The starting design is a 63-residue helical minibinder modelled against a PPOX class F420-dependent oxidoreductase from Nitrososphaerota. All structures and effects described here are computed by a model, not measured.

Target sequence: MVMDSDSLAILEKYKYINLETYKKNGQAVQTPVWFMISDNTILVQTMNTTGKIKRIRNNQKIRIMPCGIRGEPKGEWIEGTAKLADDAKIQEIARLRVKKYGFKAKMLGMFMKKENLAGIIIQI

Starting design: GLEELIEALEKVKRERSKISDKEATRILKRIVEASGKLLEKEGTKEVREFFEFALEVYNNVRL

Predicted starting complex, target first:
Amino acid sequence: MVMDSDSLAILEKYKYINLETYKKNGQAVQTPVWFMISDNTILVQTMNTTGKIKRIRNNQKIRIMPCGIRGEPKGEWIEGTAKLADDAKIQEIARLRVKKYGFKAKMLGMFMKKENLAGIIIQI
Amino acid sequence: GLEELIEALEKVKRERSKISDKEATRILKRIVEASGKLLEKEGTKEVREFFEFALEVYNNVRL
């Protein structure tokens, strides 16, 4: 428990995590994502049309690793589980994203359709 | 060049509501690839900053 809190504090210093999710055949798919930490969970904003949403619905097991913008490893893989956020949580995730990433989150938001927003809740 | 890539990205922003997430992803992928090639030829601060922003946009849309 204390080590999980220490892991979260360390992760919070990074801008990106590489989120690994799995196809039905077990094939891994890795994508660098922005993330936020709240209530001892890791939160990710995504689009409900992406493959990771489908993959997480089928298999909640995931791995994450702090990384650079291109996925460059910056730490160790950490195993966890993921579930999809409800509408209220999606709104909270959007606010936390602006809080962490500032003006860049607002600019990037202009490229995202609000009706397609989804959220991922990760526990490690 | 860089100005052409900047205009391409601005066009995606302006037309975002009219194109699908898959189409936006496809266009953004091409912008990222072209700006990465430009970065290899011209390692200027401006090209690097554009490449990184385009990549952030791409990752946030395709996810």
């Amino acid at each position: 428990m204390v080590m999980d809190s220490d892991s979260l504090a360390i992760l919070e210093k990074y801008k990106y995590i590489n989120l690994e999710t799995y196809k039905k055949n077990g094939q891994a798919v890795q994508t660098p994502v922005w993330f936020m930490i709240s209530d001892n969970t890791i939160l990710v904003q995504t689009m409900n049309t992406t493959g990771k949403i489908k993959r997480i619905r089928n298999n909640q097991k995931i791995r994450i690793m702090p990384c650079g913008i291109r996925g460059e490893p910056k730490g160790e893989w950490i195993e966890g589980t993921a579930k999809l956020a409800d509408d209220a949580k999606i709104q909270e995730i959007a606010r936390l994203r602006v809080k962490k990433y500032g003006f860049k989150a607002k600019m990037l938001g202009m490229f995202m359709k609000k009706e397609n927003l989804a959220g991922i809740i990760i526990q490690i | 060049g860089l100005e052409e890539l900047i205009e391409a990205l601005e066009k995606v922003k302006r037309e975002r509501s009219k194109i699908s997430d898959k189409e936006a992803t496809r266009i953004l992928k091409r912008i990222v690839e072209a700006s990465g090639k430009l970065l290899e030829k011209e390692g200027t601060k401006e090209v690097r900053e554009f490449f990184e922003f385009a990549l952030e946009v791409y990752n946030n849309v395709r996810l």

Target residues are labelled as such throughout; all others belong to the binder. Leu9, Val12, Lys13 and Arg16 of helix 1 and Phe53, Val57 and Val61 of helix 3 surround target Phe111. Helix 3 also passes target Tyr16, Ile69 and Arg70, while Asp21 in helix 2 hydrogen-bonds to target Thr49 and Asn116. This design is the first running best.

The variant p.Lys13Val + p.Glu52Val + p.Val57Tyr appears unfavorable to predicted binding. The original residues touch target Met110 and Phe111, Ile69, and Leu108 and Phe111, respectively. The variant has no reliable pose. Tyrosine may crowd the space that valine fills, but the three effects cannot be separated.

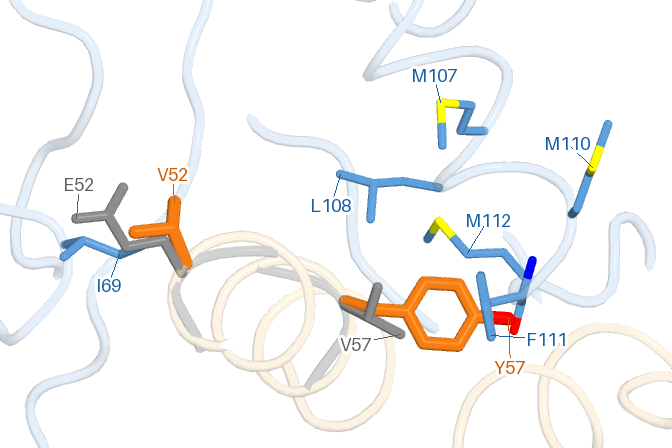
Mutations p.Val57Tyr + p.Glu52Val laid onto the earlier pose near target Ile69, Leu108 and Phe111, with old side chains gray, new ones orange and target residues blue. These views use one predicted model apiece and draw its polar contacts as dashes; the discussion ignores those that don't recur across predictions.

For p.Glu52Met, the prediction is no change from the running best. Methionine rests on target Ile69 as glutamate does, suggesting that this contact uses the side chain's carbons and does not need its charge.

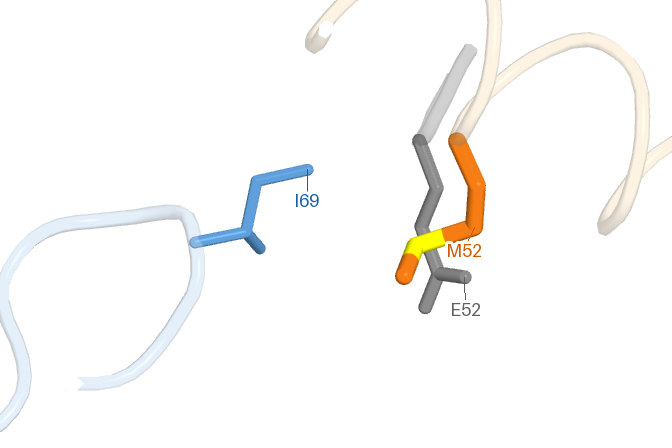
Mutation p.Glu52Met beside target Ile69.

According to the model, p.Arg62His likely has no effect on binding. Both residues, at the end of helix 3, only graze target Thr31, Thr50 and their neighbors, so little contact is at stake.

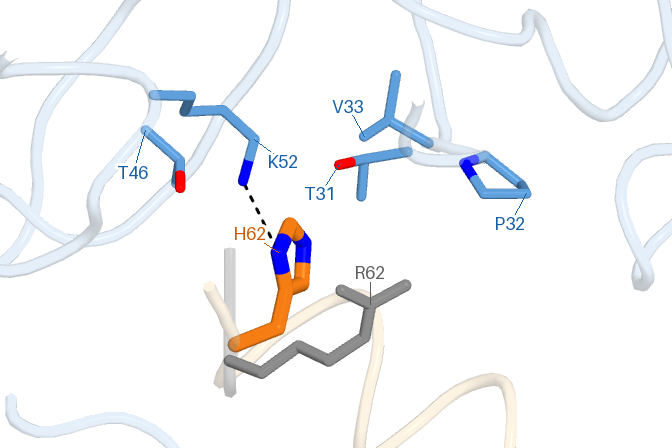
Mutation p.Arg62His near target Thr31, Pro32 and Lys52.

The computed binding call for p.Lys13Leu + p.Phe51Val + p.Phe53Ile is a loss. Lys13 lies against target Met110 and Phe111, Phe51 against target Arg70, and Phe53 against target Met107, Leu108 and Phe111. The model cannot place the variant with confidence. Shrinking two aromatic side chains may cost packing, though no single mutation can be blamed.

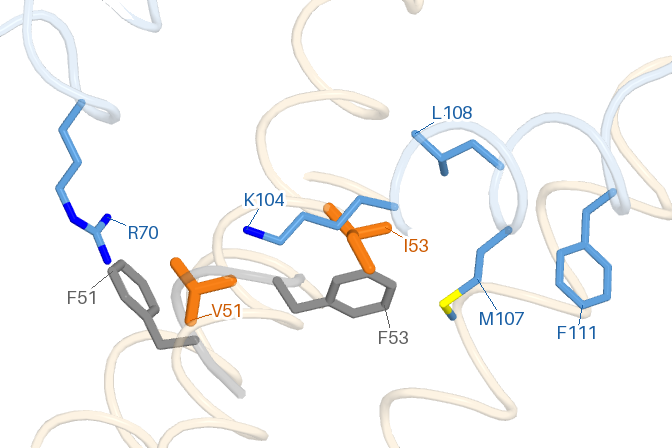
Mutations p.Phe53Ile + p.Phe51Val near target Arg70, Met107, Leu108 and Phe111.

With p.Arg16Glu + p.Asp21Met + p.Leu55Phe, binding is expected to decrease relative to the running best. Arg16 hydrogen-bonds to the backbone of target Phe111, Asp21 bonds to target Thr49 and Asn116, and Leu55 touches target Ile69. No dependable pose emerges, perhaps because neither glutamate nor methionine can reproduce those hydrogen bonds.

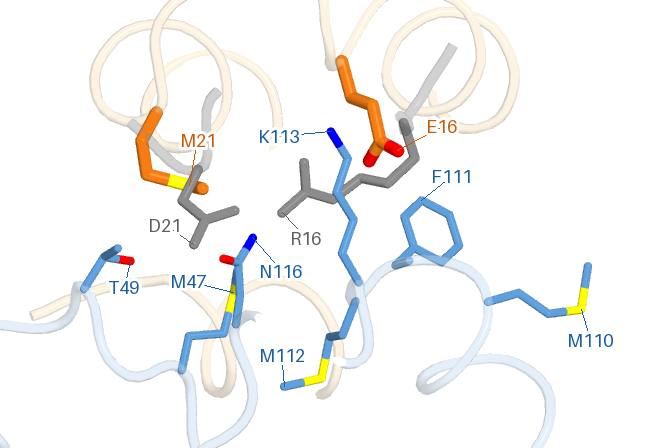
Mutations p.Arg16Glu + p.Asp21Met near target Thr49, Phe111, Lys113 and Asn116.

The p.Glu56Asp variant is predicted to bind far more strongly than the running best, and replaces it. Glu56, in helix 3, forms salt bridges with target Lys15 and Lys104 and packs on target Tyr16, Ile69 and Leu108. Aspartate, one carbon shorter, gives up both bridges, keeps the hydrogen bond to target Tyr16 and lies against that ring and target Trp34. Elsewhere, Asp21 pairs with target Lys113 and Val61 reaches target Met47, while Leu63 loses contacts. The shorter acid may let the helix seat better, outweighing the lost bridges.

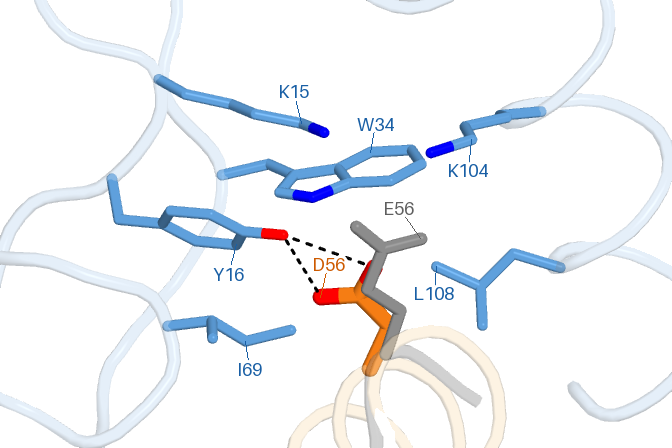
Mutation p.Glu56Asp among target Lys15, Tyr16, Trp34 and Lys104.

In the new running best, p.Arg16Gln + p.Val57Met + p.Leu63Gly seems highly unfavorable to predicted binding. Arg16 and Val57 both touch target Phe111, whereas the terminal Leu63 only brushes target Thr49 and Gly51. The variant's pose is uncertain, leaving the cause unresolved.

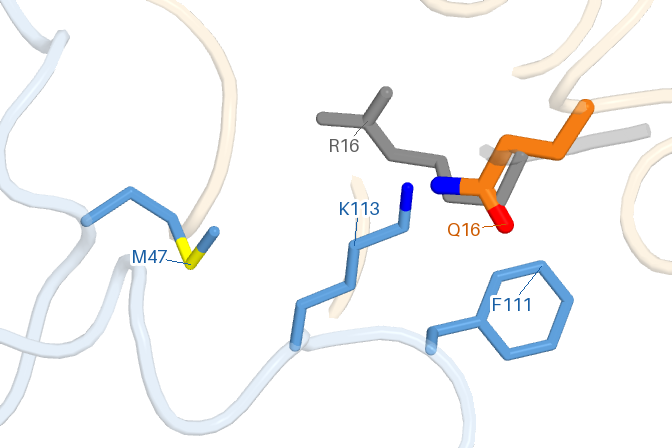
Mutation p.Arg16Gln near target Met47, Phe111 and Lys113.

For p.Val12Ala + p.Ser20Leu + p.Phe51Leu, the model gives a large regression from the running best. Val12 packs on target Phe111, Phe51 packs on target Arg70, and the loop residue Ser20 is marginally in reach of target Lys113. Without a credible pose, reduced packing and a disturbed loop both remain possible explanations.

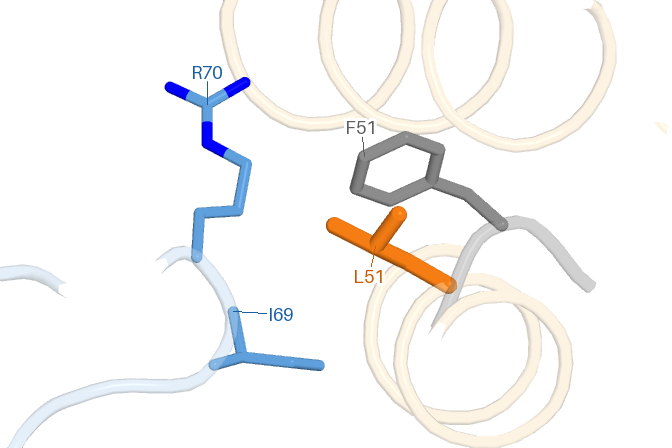
Mutation p.Phe51Leu near target Ile69 and Arg70.

From what the model says, p.Leu63Ala likely diminishes binding greatly. Both residues make only glancing contact around target Gly51, so local contacts do not explain the size of the loss. Asp21 loses its salt bridge to target Lys113 and Val61 leaves target Phe111, hinting at a wider shift.

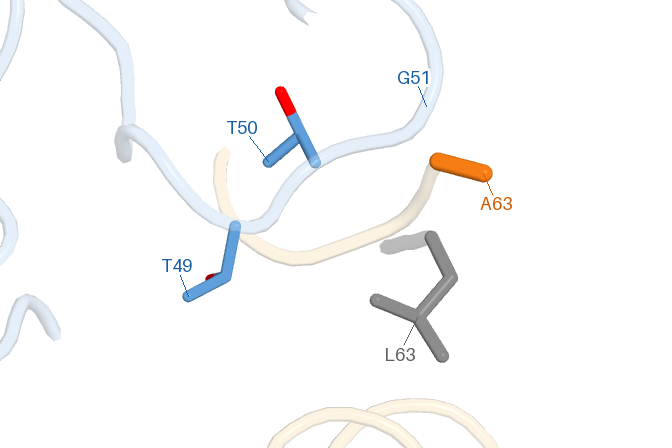
Mutation p.Leu63Ala near target Thr49, Thr50 and Gly51.

The predicted call for p.Asn60Gln is no change. Both amides hydrogen-bond to target Arg97 and touch target Leu108 from helix 3. Glutamine adds a bond to the backbone of target Leu108 and contact with target Met112, but the Asp21 salt bridge disappears, possibly offsetting these gains.

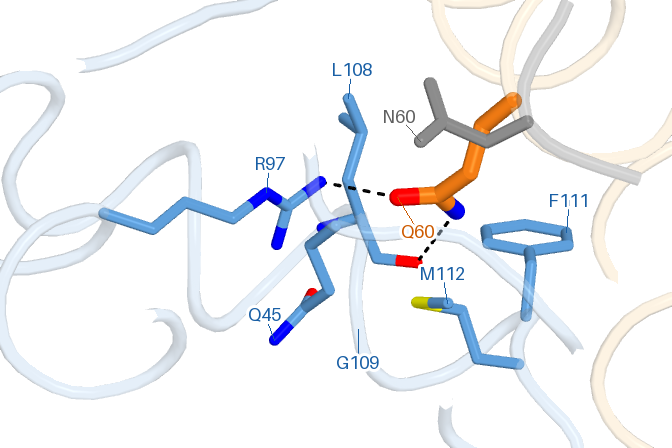
Mutation p.Asn60Gln near target Arg97, Leu108 and Met112.

With p.Val12Leu + p.Arg16Gln + p.Val61Ile, binding is expected to increase, and all three mutations are carried forward. Leu12 lacks the steady contact Val12 makes with target Phe111. Gln16 stays on that ring, moves its hydrogen bond to the backbone of target Met110, and removes a positive charge beside target Lys113. Ile61 keeps target Met47 and Phe111 and adds target Met112. Reduced repulsion and fuller hydrophobic packing are plausible causes, but neither is isolated. Gln16, also present in an earlier losing variant, is evidently acceptable in this combination.

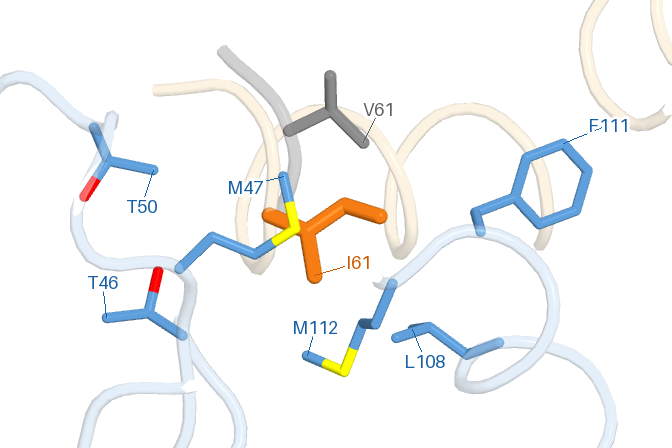
Mutation p.Val61Ile among target Met47, Phe111 and Met112.

The p.Lys13Ala variant is modelled to bind less strongly than the running best. Lysine spans target Met110 and Phe111, while alanine reaches only the latter. The long hydrocarbon stem of lysine probably supplies useful packing.

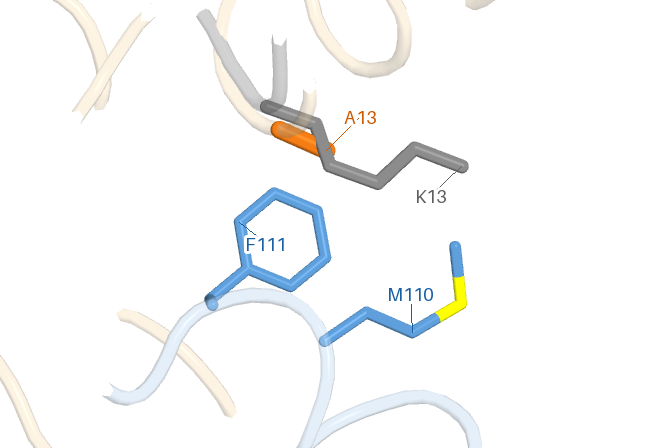
Mutation p.Lys13Ala beside target Met110 and Phe111.

It seems that p.Asp21Glu is inconsequential for predicted binding. Either acid touches target Thr49 and pairs with target Lys113. Glutamate's extra hydrogen bond to target Asn116 brings no evident benefit.

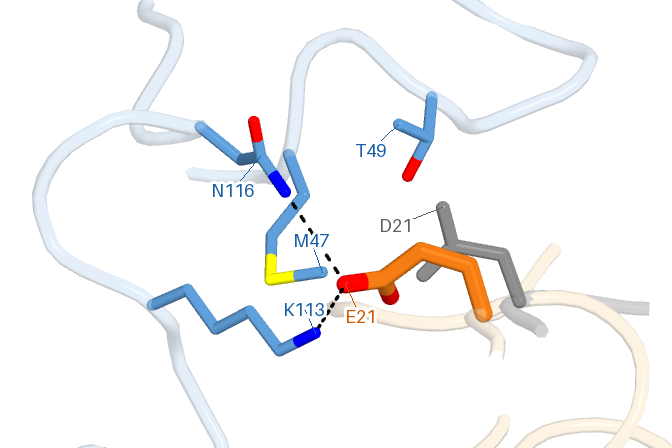
Mutation p.Asp21Glu near target Thr49, Lys113 and Asn116.

For p.Asn60Tyr, the prediction is a large regression from the running best. Asn60 now packs on target Trp34 and hydrogen-bonds to its backbone. Tyrosine instead bonds to target Gln45 and touches target Arg97, Leu108 and Met112, while neighboring Asn59 loses its hold on target Pro32 and Lys52. The ring may be too bulky for a site that accepts either amide, displacing the helix end.

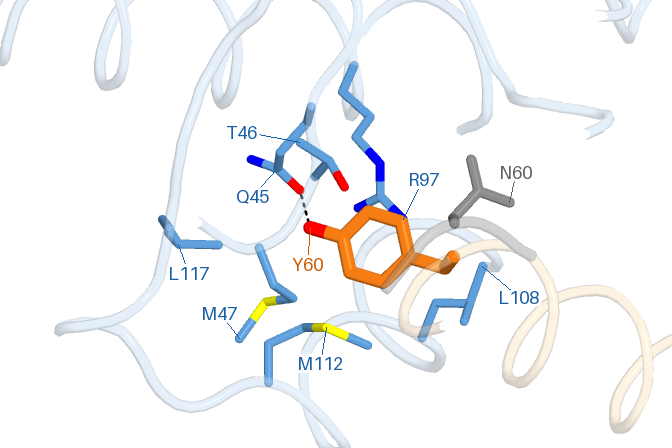
Mutation p.Asn60Tyr among target Gln45, Arg97, Leu108 and Met112.

The model indicates that p.Asp21His likely weakens binding sharply. It removes the acid that pairs with target Lys113, and no trustworthy pose remains. Since glutamate is tolerated, negative charge probably suits this site, although the ring's shape may also matter: the salt bridge vanishes without penalty in p.Asn60Gln.

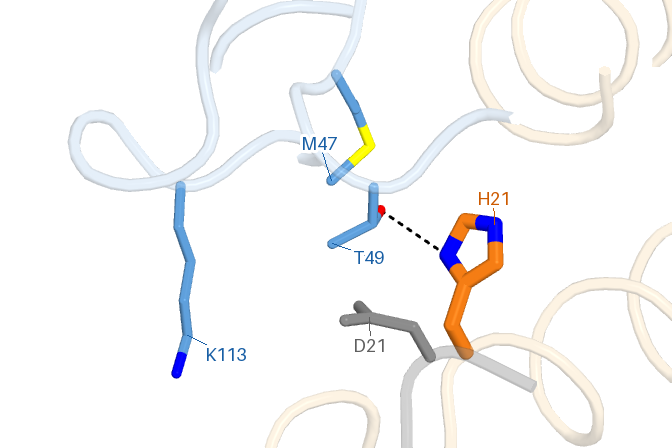
Mutation p.Asp21His near target Met47, Thr49 and Lys113.

The computed call for p.Asn59His is no change. Histidine preserves the packing on target Thr31 and Pro32. It also keeps the hydrogen bond to target Lys52, which uses the binder's backbone and so needs no particular side chain.

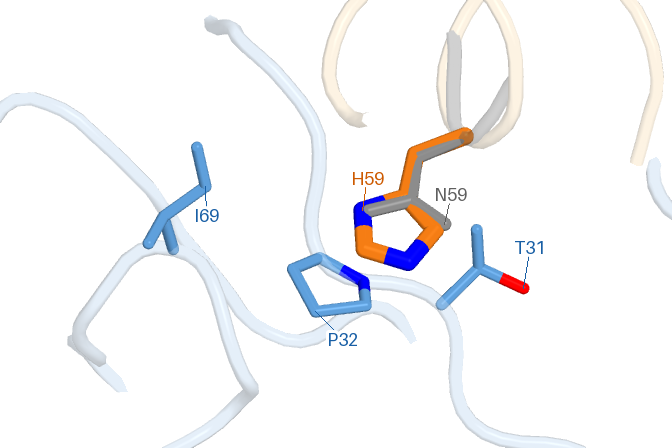
Mutation p.Asn59His near target Thr31, Pro32 and Ile69.

With p.Phe51Asn + p.Leu55Glu + p.Leu63Phe, binding is expected to stay level. Asn51 replaces packing on target Arg70 with a hydrogen bond, and Glu55 adds a salt bridge to that arginine while staying on target Ile69. Phe63 retains target Thr31 and adds target Val29, but keeps only the Gly51 bond of leucine's backbone bonds to target Gly51 and Lys52. Polar contacts appear workable around target Arg70, though opposing effects could cancel.

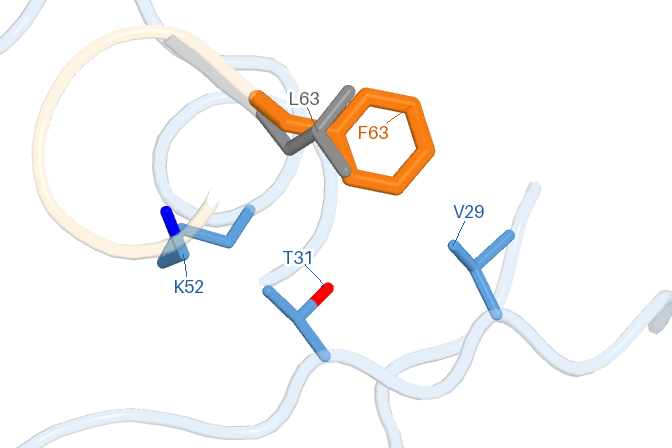
Mutation p.Leu63Phe near target Val29, Thr31 and Lys52.

The p.Arg62Phe variant is predicted to bind more strongly than the running best, and is kept. Arginine only skims target Met47, Thr50 and Phe111, whereas phenylalanine packs against target Phe111. Asp56 and Ile61 also gain contact with target Leu108. The hydrophobic ring probably extends the cluster around target Phe111, a contact that histidine does not make in the earlier background.

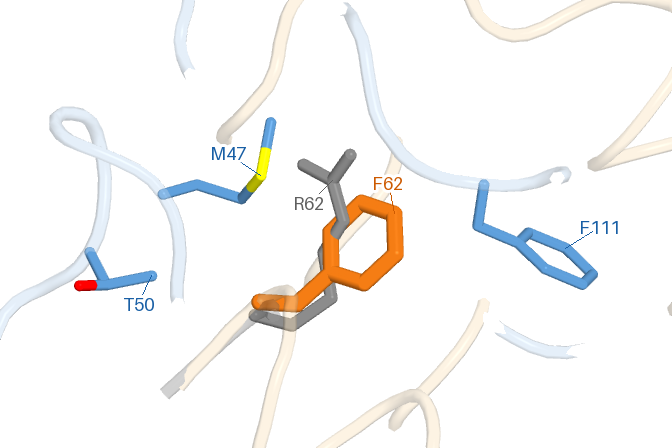
Mutation p.Arg62Phe near target Met47, Thr50 and Phe111.

This last variant is the overall best, carrying p.Val12Leu + p.Arg16Gln + p.Glu56Asp + p.Val61Ile + p.Arg62Phe. Its interface is modelled with confidence, and its predicted binding is far better than that of the starting design.

Final design: GLEELIEALEKLKREQSKISDKEATRILKRIVEASGKLLEKEGTKEVREFFEFALDVYNNIFL

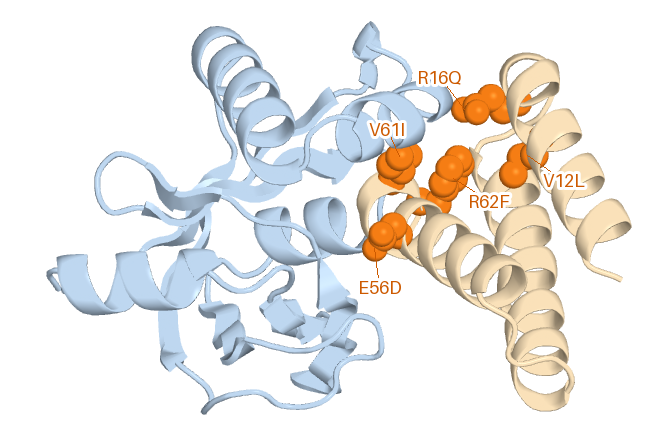
The final complex, with the target pale blue, the binder pale orange and side chains that differ from the start as orange spheres.

The predictions favor a binder that encloses target Phe111 and nearby Met47, Met107, Leu108 and Met112 with hydrophobic side chains, here Leu9, Phe53, Val57, Ile61 and Phe62, supported by Gln16 and the long stem of Lys13. Of these, only positions 13 and 62 are tested singly. The predictions also favor a short acid at 56 against target Tyr16 and Trp34, an amide at 60, and either acid at 21 facing target Lys113. Positions 52 and 59 accept the alternatives tried, as do 51, 55 and 63 when changed together to asparagine, glutamate and phenylalanine. The model disfavors alanine at 13 or 63, tyrosine at 60 and histidine at 21, and extra hydrogen bonds or salt bridges do not by themselves ensure stronger predicted binding.